The starting design is a 75-residue minibinder, modelled with one edge strand paired against a strand of its target, an Immunity protein 63 domain-containing protein from Actinomycetes. All structures and binding outcomes here are computer predictions, and none comes from an experiment.

Target: MTTISNDKFIEAVVSAAHRKVIELSEEHIFFNGPDPQVMIHIWRKDGFYFSGTSERSYRPGGEIRANDLTTVKQWLVMELFDHLRLSLHLEDIGIAFRWLSPAPHWSQDLETGELLYEGSSTGIIADISTRAALNLPWFMKHSPERLFEIAHIESTKEVCQALFGMPRVPFAKPTDRQE

Starting binder: MRELNLSRRRWKKFLDLVRKNMRKKIRFLVPEYEYNIAKISFKDGKVLYVSKDGVIDSSLTEEELEEVLKYARKR

Computed backbone of the complex, before any changes:
Amino acid sequence: MTTISNDKFIEAVVSAAHRKVIELSEEHIFFNGPDPQVMIHIWRKDGFYFSGTSERSYRPGGEIRANDLTTVKQWLVMELFDHLRLSLHLEDIGIAFRWLSPAPHWSQDLETGELLYEGSSTGIIADISTRAALNLPWFMKHSPERLFEIAHIESTKEVCQALFGMPRVPFAKPTDRQE
Amino acid sequence: MRELNLSRRRWKKFLDLVRKNMRKKIRFLVPEYEYNIAKISFKDGKVLYVSKDGVIDSSLTEEELEEVLKYARKR
């Protein structure tokens, strides 16, 4: 029976980022993020899957709550995307600390944090204090396995084409876009 | 640049008020609390990039911008 602690995909992604998964329980793991003072956590509670961060000994704050582990796996690849590429000696695409243009048809309920697709509930809650609410919908277009494959593509132009359907990262600044 | 010069406490209150009072007009509001900045994407496609010290960039009209920034003056 596959648990969070023995999920082979999660282990593969974290290992590719040169990190080791630490098990707190069968359904709760963590590891060092790209910032060594930040721990990334993945856990299951009350039938939901969560991801989040902590500093030092604090309990993690949830960044994503989802009904499906698939969403948390997509989040994981997204959160590590630039770091994975740098660990592979490839050029990052510069999304680690940047906000993307909102993906078409997506919005967020600002009271609940729930992500909405064409106004309809997706069952995904994103913490309003993070970039996840803007960026995750772009990554959700692809399976976790495909996202991990895309992270290995050498050309940043081809990575962006595969991820976003365009040759560049869709950054949203009011004055920066002529494409 | 439209200046705000808010304390960290008033910055968080400003964002809470915007979330509460403008939720029907906003597609996304994404704060970066470490740097005291936020990006606000509106349902009509406009964007406001704002920090506790002032507006960084905006595609809002002056009237639309004032409708947001009035929440920085509330107690």

The binder's first strand runs from Arg27 to Glu32, with Arg27 making a backbone hydrogen bond to target Gln108. Its first helix lies over target Leu110 and Glu111, while its other strands face Trp99, Pro102 and the stretch from Ala172 to Pro174. Substitutions are always in the binder, and the residues they touch are the target's.

## Round 1: Phe28 to Leu, Asp57 to Thr

Phe28, in the first strand, sits among Pro102, Trp106, Ser107, Gln108, Ala133 and Leu134. Asp57, in the fourth, touches Pro174. Together, the substitutions loosen predicted binding. The variant has no reliable placement on the target. Leucine may underfill the ring's pocket, though either change could be responsible.

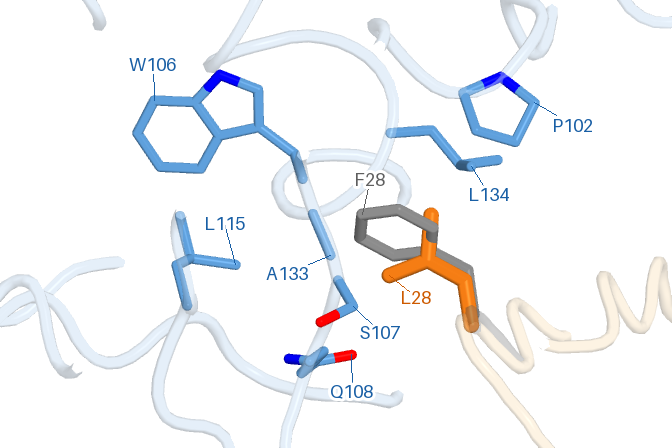
Phe28 to Leu near target Pro102, Trp106 and Leu134, with the old side chain gray, the new one orange and target residues blue. Only one of the repeated predictions is pictured each time, with dashes for its possible hydrogen bonds; some don't hold up in repeat predictions, and the text doesn't count them.

## Round 2: Phe28 to Tyr, Ile37 to Met

Phe28 occupies that largely nonpolar pocket, and Ile37, in the second strand, rests against Trp99. Predicted binding with this pair worsens. The binder's position becomes uncertain. A buried tyrosine hydroxyl could be costly, but so could the more flexible methionine.

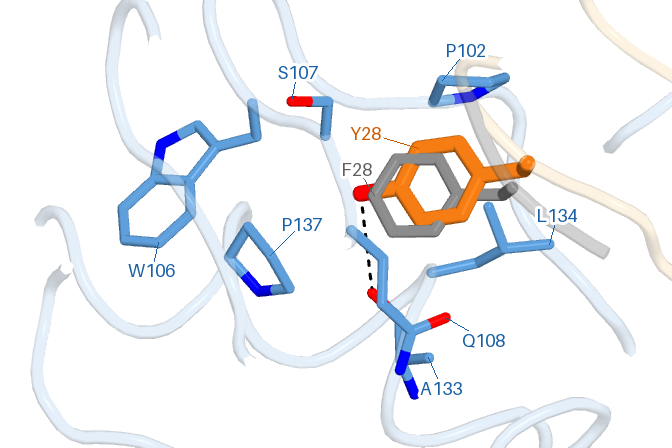
Phe28 to Tyr near target Pro102, Trp106 and Leu134.

## Round 3: Arg19 to His, Phe28 to Ser

Arg19 reaches from the first helix to Leu110 and Ile128, while Phe28 lies between Pro102 and Leu134. The pair is predicted to reduce affinity. No dependable complex emerges. Both replacements are shorter, so lost packing is plausible at either site.

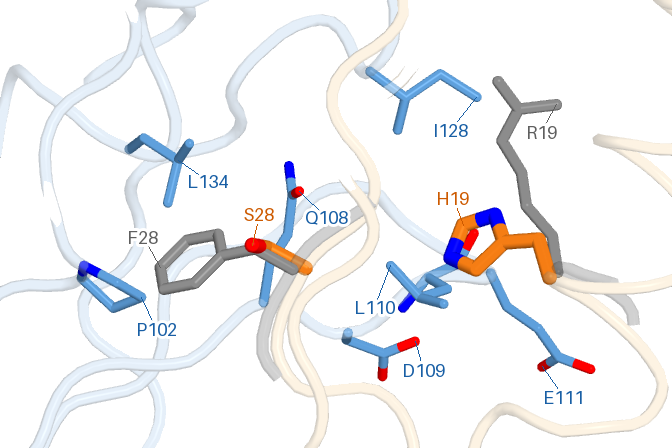
Phe28 to Ser and Arg19 to His, overlaid on the earlier pose near target Pro102, Leu110, Ile128 and Leu134.

## Round 4: Lys39 to Ile

Lys39, in the second strand, touches Trp99 and Ala172 and hydrogen bonds to the Leu100 backbone. The substitution makes essentially no change in predicted binding and is not kept. Isoleucine retains only Trp99, where nonpolar packing may offset the lost hydrogen bond.

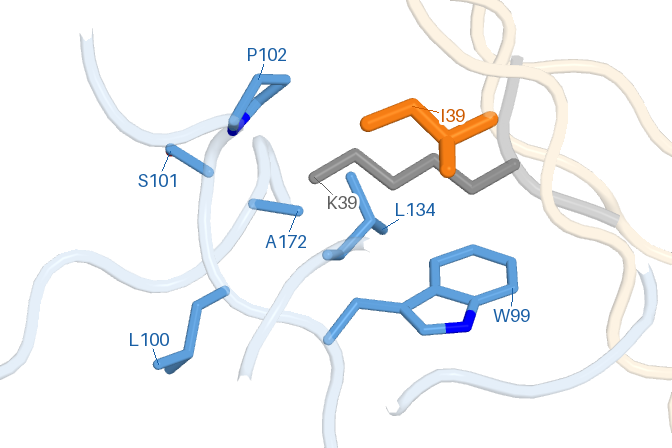
Lys39 to Ile near target Trp99, Leu100 and Ala172.

## Round 5: Glu3 to Thr

Glu3 lies in a loop with no lasting target contact. Predicted affinity is maintained. Threonine also stays clear of the target, which probably explains the indifference. The starting design remains the running best.

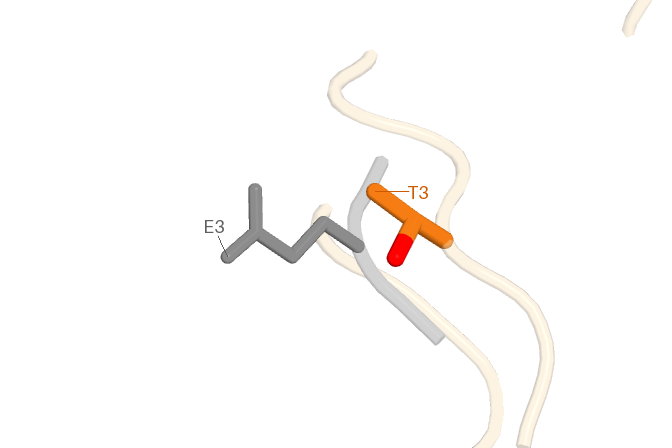
Glu3 to Thr, with no target residue near enough to draw.

## Round 6: Arg27 to Lys, Tyr49 to His

Besides pairing with Gln108, Arg27 touches Pro102 and Ser107 and hydrogen bonds to the backbones of Ala103 and Trp106. Tyr49, in the third strand, meets Trp99. Introduced together, the substitutions weaken modelled binding. The variant cannot be placed with confidence. Lysine has fewer hydrogen bond donors and histidine a smaller ring, and either might matter.

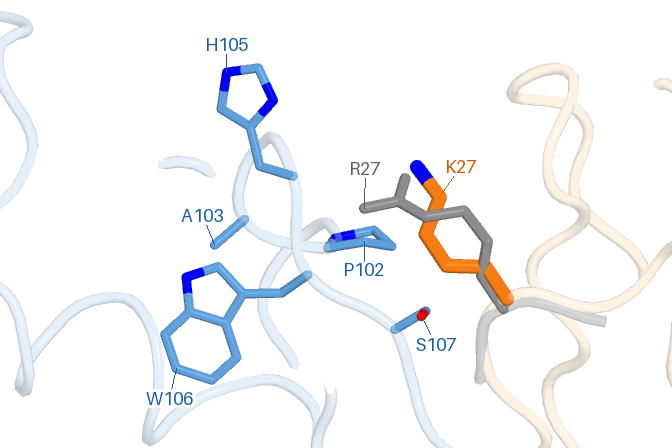
Arg27 to Lys near target Ala103, Trp106 and Ser107.

## Round 7: Arg23 to Trp, Phe28 to Gln

Arg23, in the first helix, touches Leu110 and forms a salt bridge with Glu111, while Phe28 fills its pocket beside Trp106. Computed binding worsens. Again the docking is uncertain. Losing a charge pair and burying a polar amide are both plausible causes.

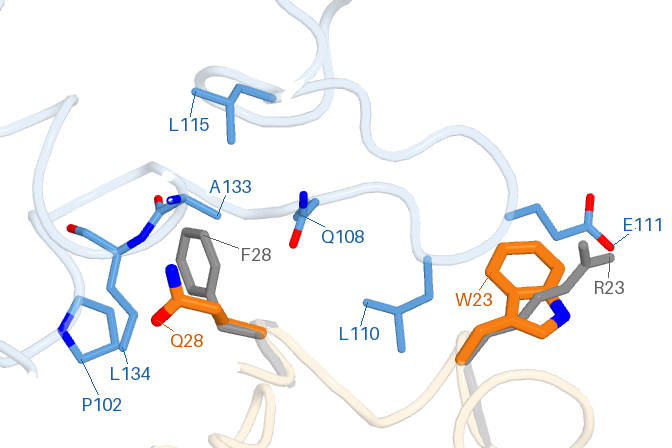
Phe28 to Gln and Arg23 to Trp, overlaid on the earlier pose near target Pro102, Glu111 and Leu134.

## Round 8: Ser41 to Phe

Ser41, in the second strand, touches only Pro102. The substitution is predicted to enhance affinity greatly. Phenylalanine keeps Pro102 and reaches Leu134 and Ala172, apparently filling a nonpolar hollow that serine leaves open. This variant becomes the running best.

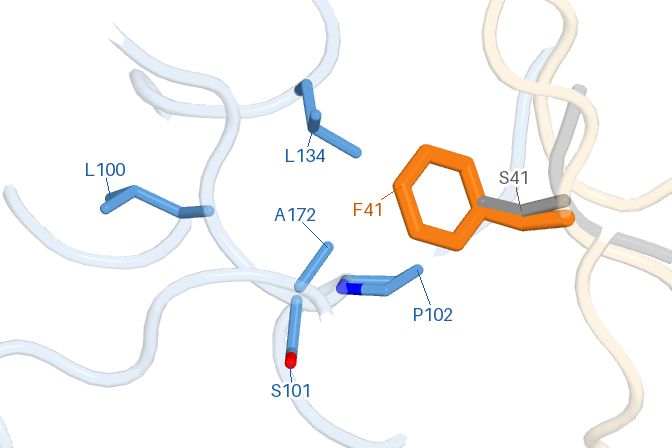
Ser41 to Phe near target Pro102, Leu134 and Ala172.

## Round 9: Tyr49 to His

Tyr49 lies against Trp99, and this time it changes alone. Predicted binding is essentially unchanged, and tyrosine stays. Histidine only grazes Trp99, suggesting that this contact contributes little once Phe41 is present.

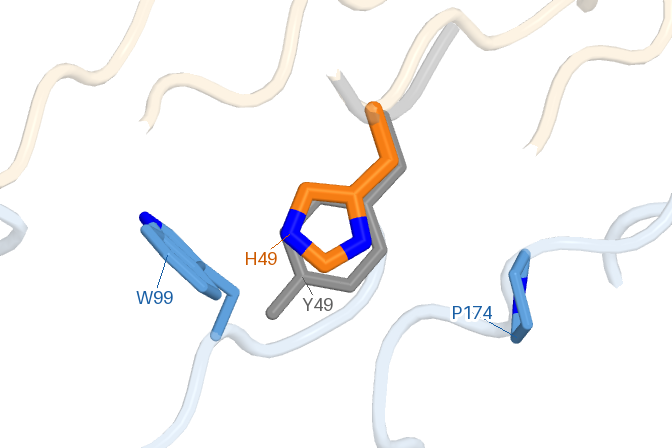
Tyr49 to His near target Trp99 and Pro174.

## Round 10: Arg19 to Ile

Arg19 spans Leu110 and Ile128. Predicted affinity falls sharply. Isoleucine keeps only Leu110. Although binder Tyr49 gains Pro174, binder Leu29 loses Leu110, Val30 loses Arg131, and the running best's salt bridge from Glu32 to Arg131 disappears. Arginine's long reach may help seat the whole first strand.

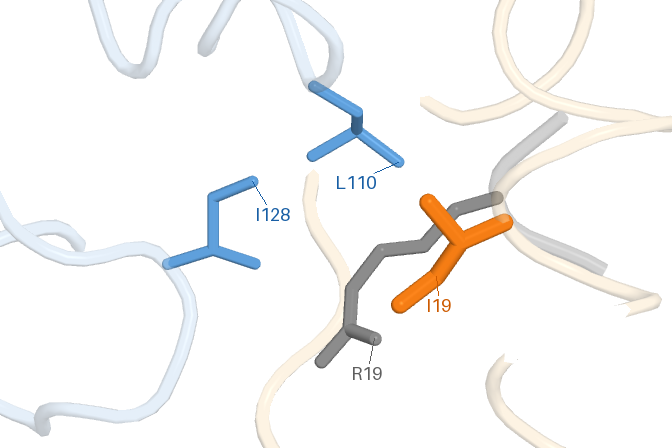
Arg19 to Ile near target Leu110 and Ile128.

## Round 11: Phe41 to Ala

Phe41 contacts Pro102, Leu134 and Ala172. Placed in the running best, alanine greatly loosens predicted binding. The binder no longer has a well-defined position. A methyl group, like the earlier serine, is presumably too small for the hollow.

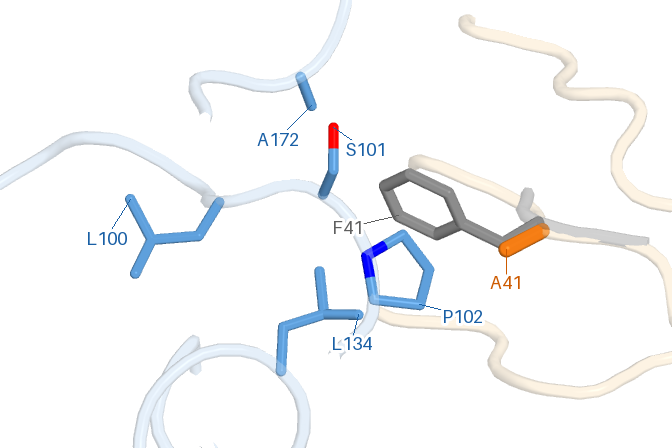
Phe41 to Ala near target Pro102, Leu134 and Ala172.

## Round 12: Ile26 to Thr, Arg27 to Lys

Ile26, in the loop before the first strand, touches Leu110, and Arg27 hydrogen bonds to Ala103, Trp106 and Gln108. Predicted binding holds, and neither change is kept. Threonine retains Leu110. Lysine gives up the bonds to Ala103 and Trp106 but keeps Pro102, Ser107 and the backbone pairing with Gln108. With Phe41 present, these may suffice.

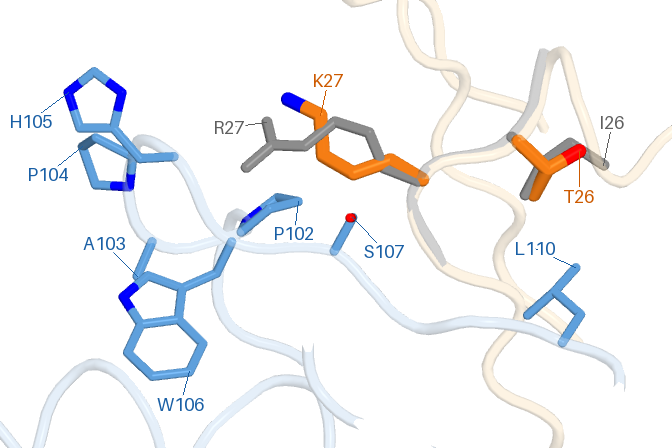
Arg27 to Lys and Ile26 to Thr near target Ala103, Trp106 and Leu110.

## Round 13: Glu32 to Arg

Glu32, at the end of the first strand, touches Trp99 and forms a salt bridge with Arg131. The substitution is predicted to lower affinity. Arginine keeps Trp99 but brings a positive charge close to Arg131, and binder Val30 loses that residue too. Losing the charge pair is the likely cost.

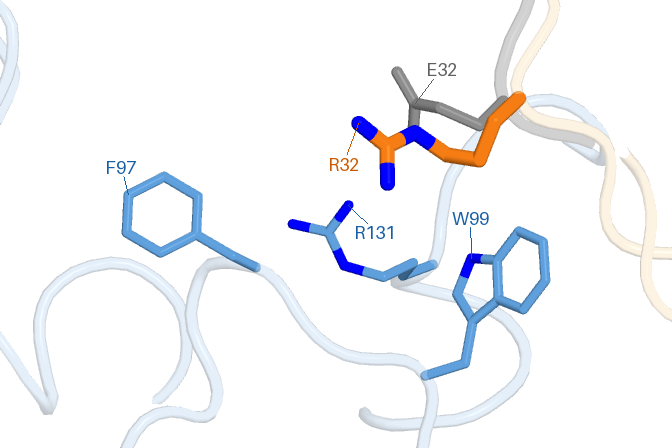
Glu32 to Arg near target Trp99 and Arg131.

## Round 14: Glu32 to Tyr

The same glutamate, beside Trp99 and Arg131, now becomes an uncharged aromatic. The result is a much worse predicted binder. Tyrosine touches Trp99 but forms no salt bridge, again pointing to the value of the negative charge. The contacts do not explain why it fares worse than arginine.

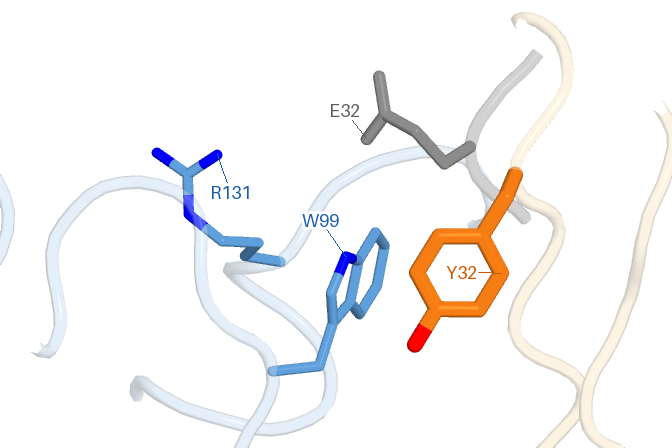
Glu32 to Tyr near target Trp99 and Arg131.

## Round 15: Asp16 to Lys, Lys39 to Ile

Asp16, in the first helix, makes no lasting target contact. In the running best, Lys39 touches Trp99 and Ala172 and hydrogen bonds to the latter's backbone. Predicted affinity improves, and both substitutions are carried forward. Lys16 stays clear of the target, Ile39 touches only Trp99, and binder Glu32 loses its Trp99 contact. These contacts do not account for the gain. Isoleucine was neutral before Phe41 arrived, but has not been tried alone beside it, so neither change can take the credit.

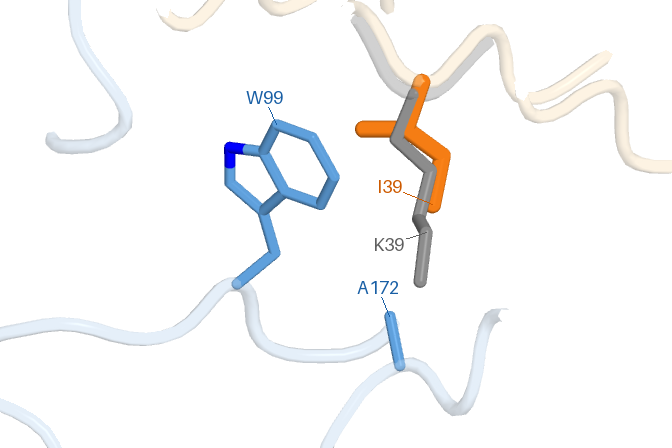
Lys39 to Ile near target Trp99 and Ala172.

## Round 16: Ile39 to Leu, Phe41 to Leu

Ile39 rests against Trp99, and Phe41 against Pro102, Leu134 and Ala172. Predicted affinity drops steeply. Leu39 keeps Trp99, while Leu41 keeps Pro102 and Leu134 but misses Ala172. An underfilled hollow would fit the other results at position 41, though losing isoleucine's strand-favoring shape may also contribute.

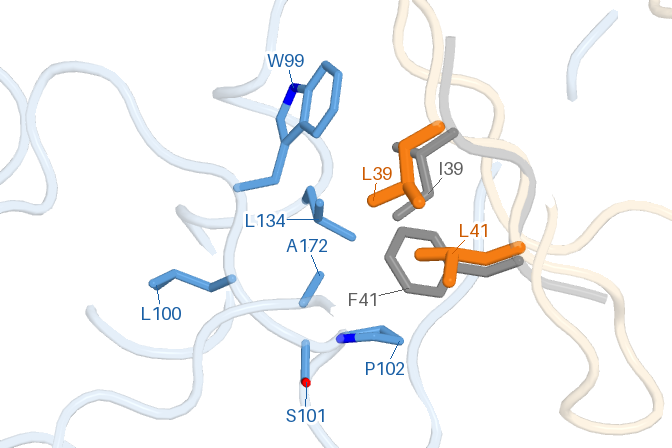
Phe41 to Leu and Ile39 to Leu near target Trp99, Pro102, Leu134 and Ala172.

## The overall best design

The best design comes from round 15 and carries Ser41 to Phe, Asp16 to Lys and Lys39 to Ile. Its interface is confidently modelled, and its predicted binding is far better than the starting design's.

Final binder: MRELNLSRRRWKKFLKLVRKNMRKKIRFLVPEYEYNIAIIFFKDGKVLYVSKDGVIDSSLTEEELEEVLKYARKR

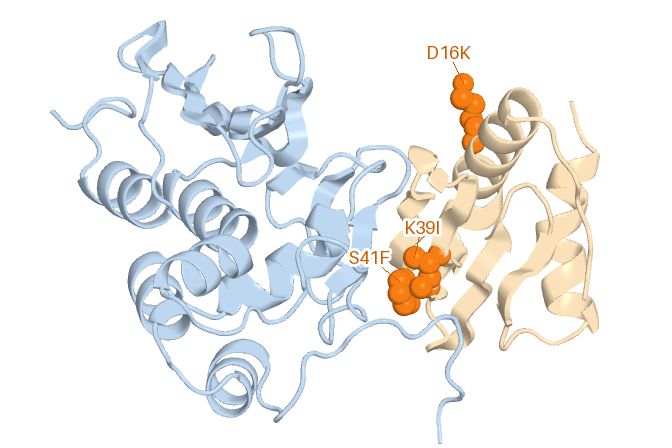
The final complex, with the target pale blue, the binder pale orange and side chains that differ from the start as orange spheres.

## What this target wants

The predictions favor a paired edge strand supported by aromatic packing around target Pro102 and Leu134. The clearest preference is phenylalanine at binder position 41, large enough to reach Ala172 as well. Phe28 also appears worth keeping: every variant replacing it fares worse, although each carries a second substitution.

The models also favor a long arginine at binder position 19, across target Leu110 and Ile128, and glutamate at 32, opposite Arg131. Binder Val30, Ile37 and Ile39 provide nonpolar cover for Trp99, and Arg23 pairs with Asp109 and Glu111, though their individual contributions are unresolved. Lys16 and Ile39 are favored as a pair.

Binder position 3 tolerates change, as do 26, 27 and 49 with Phe41 present. The predictions argue against small side chains at 41, a short branched one at 19, and giving up the negative charge at 32.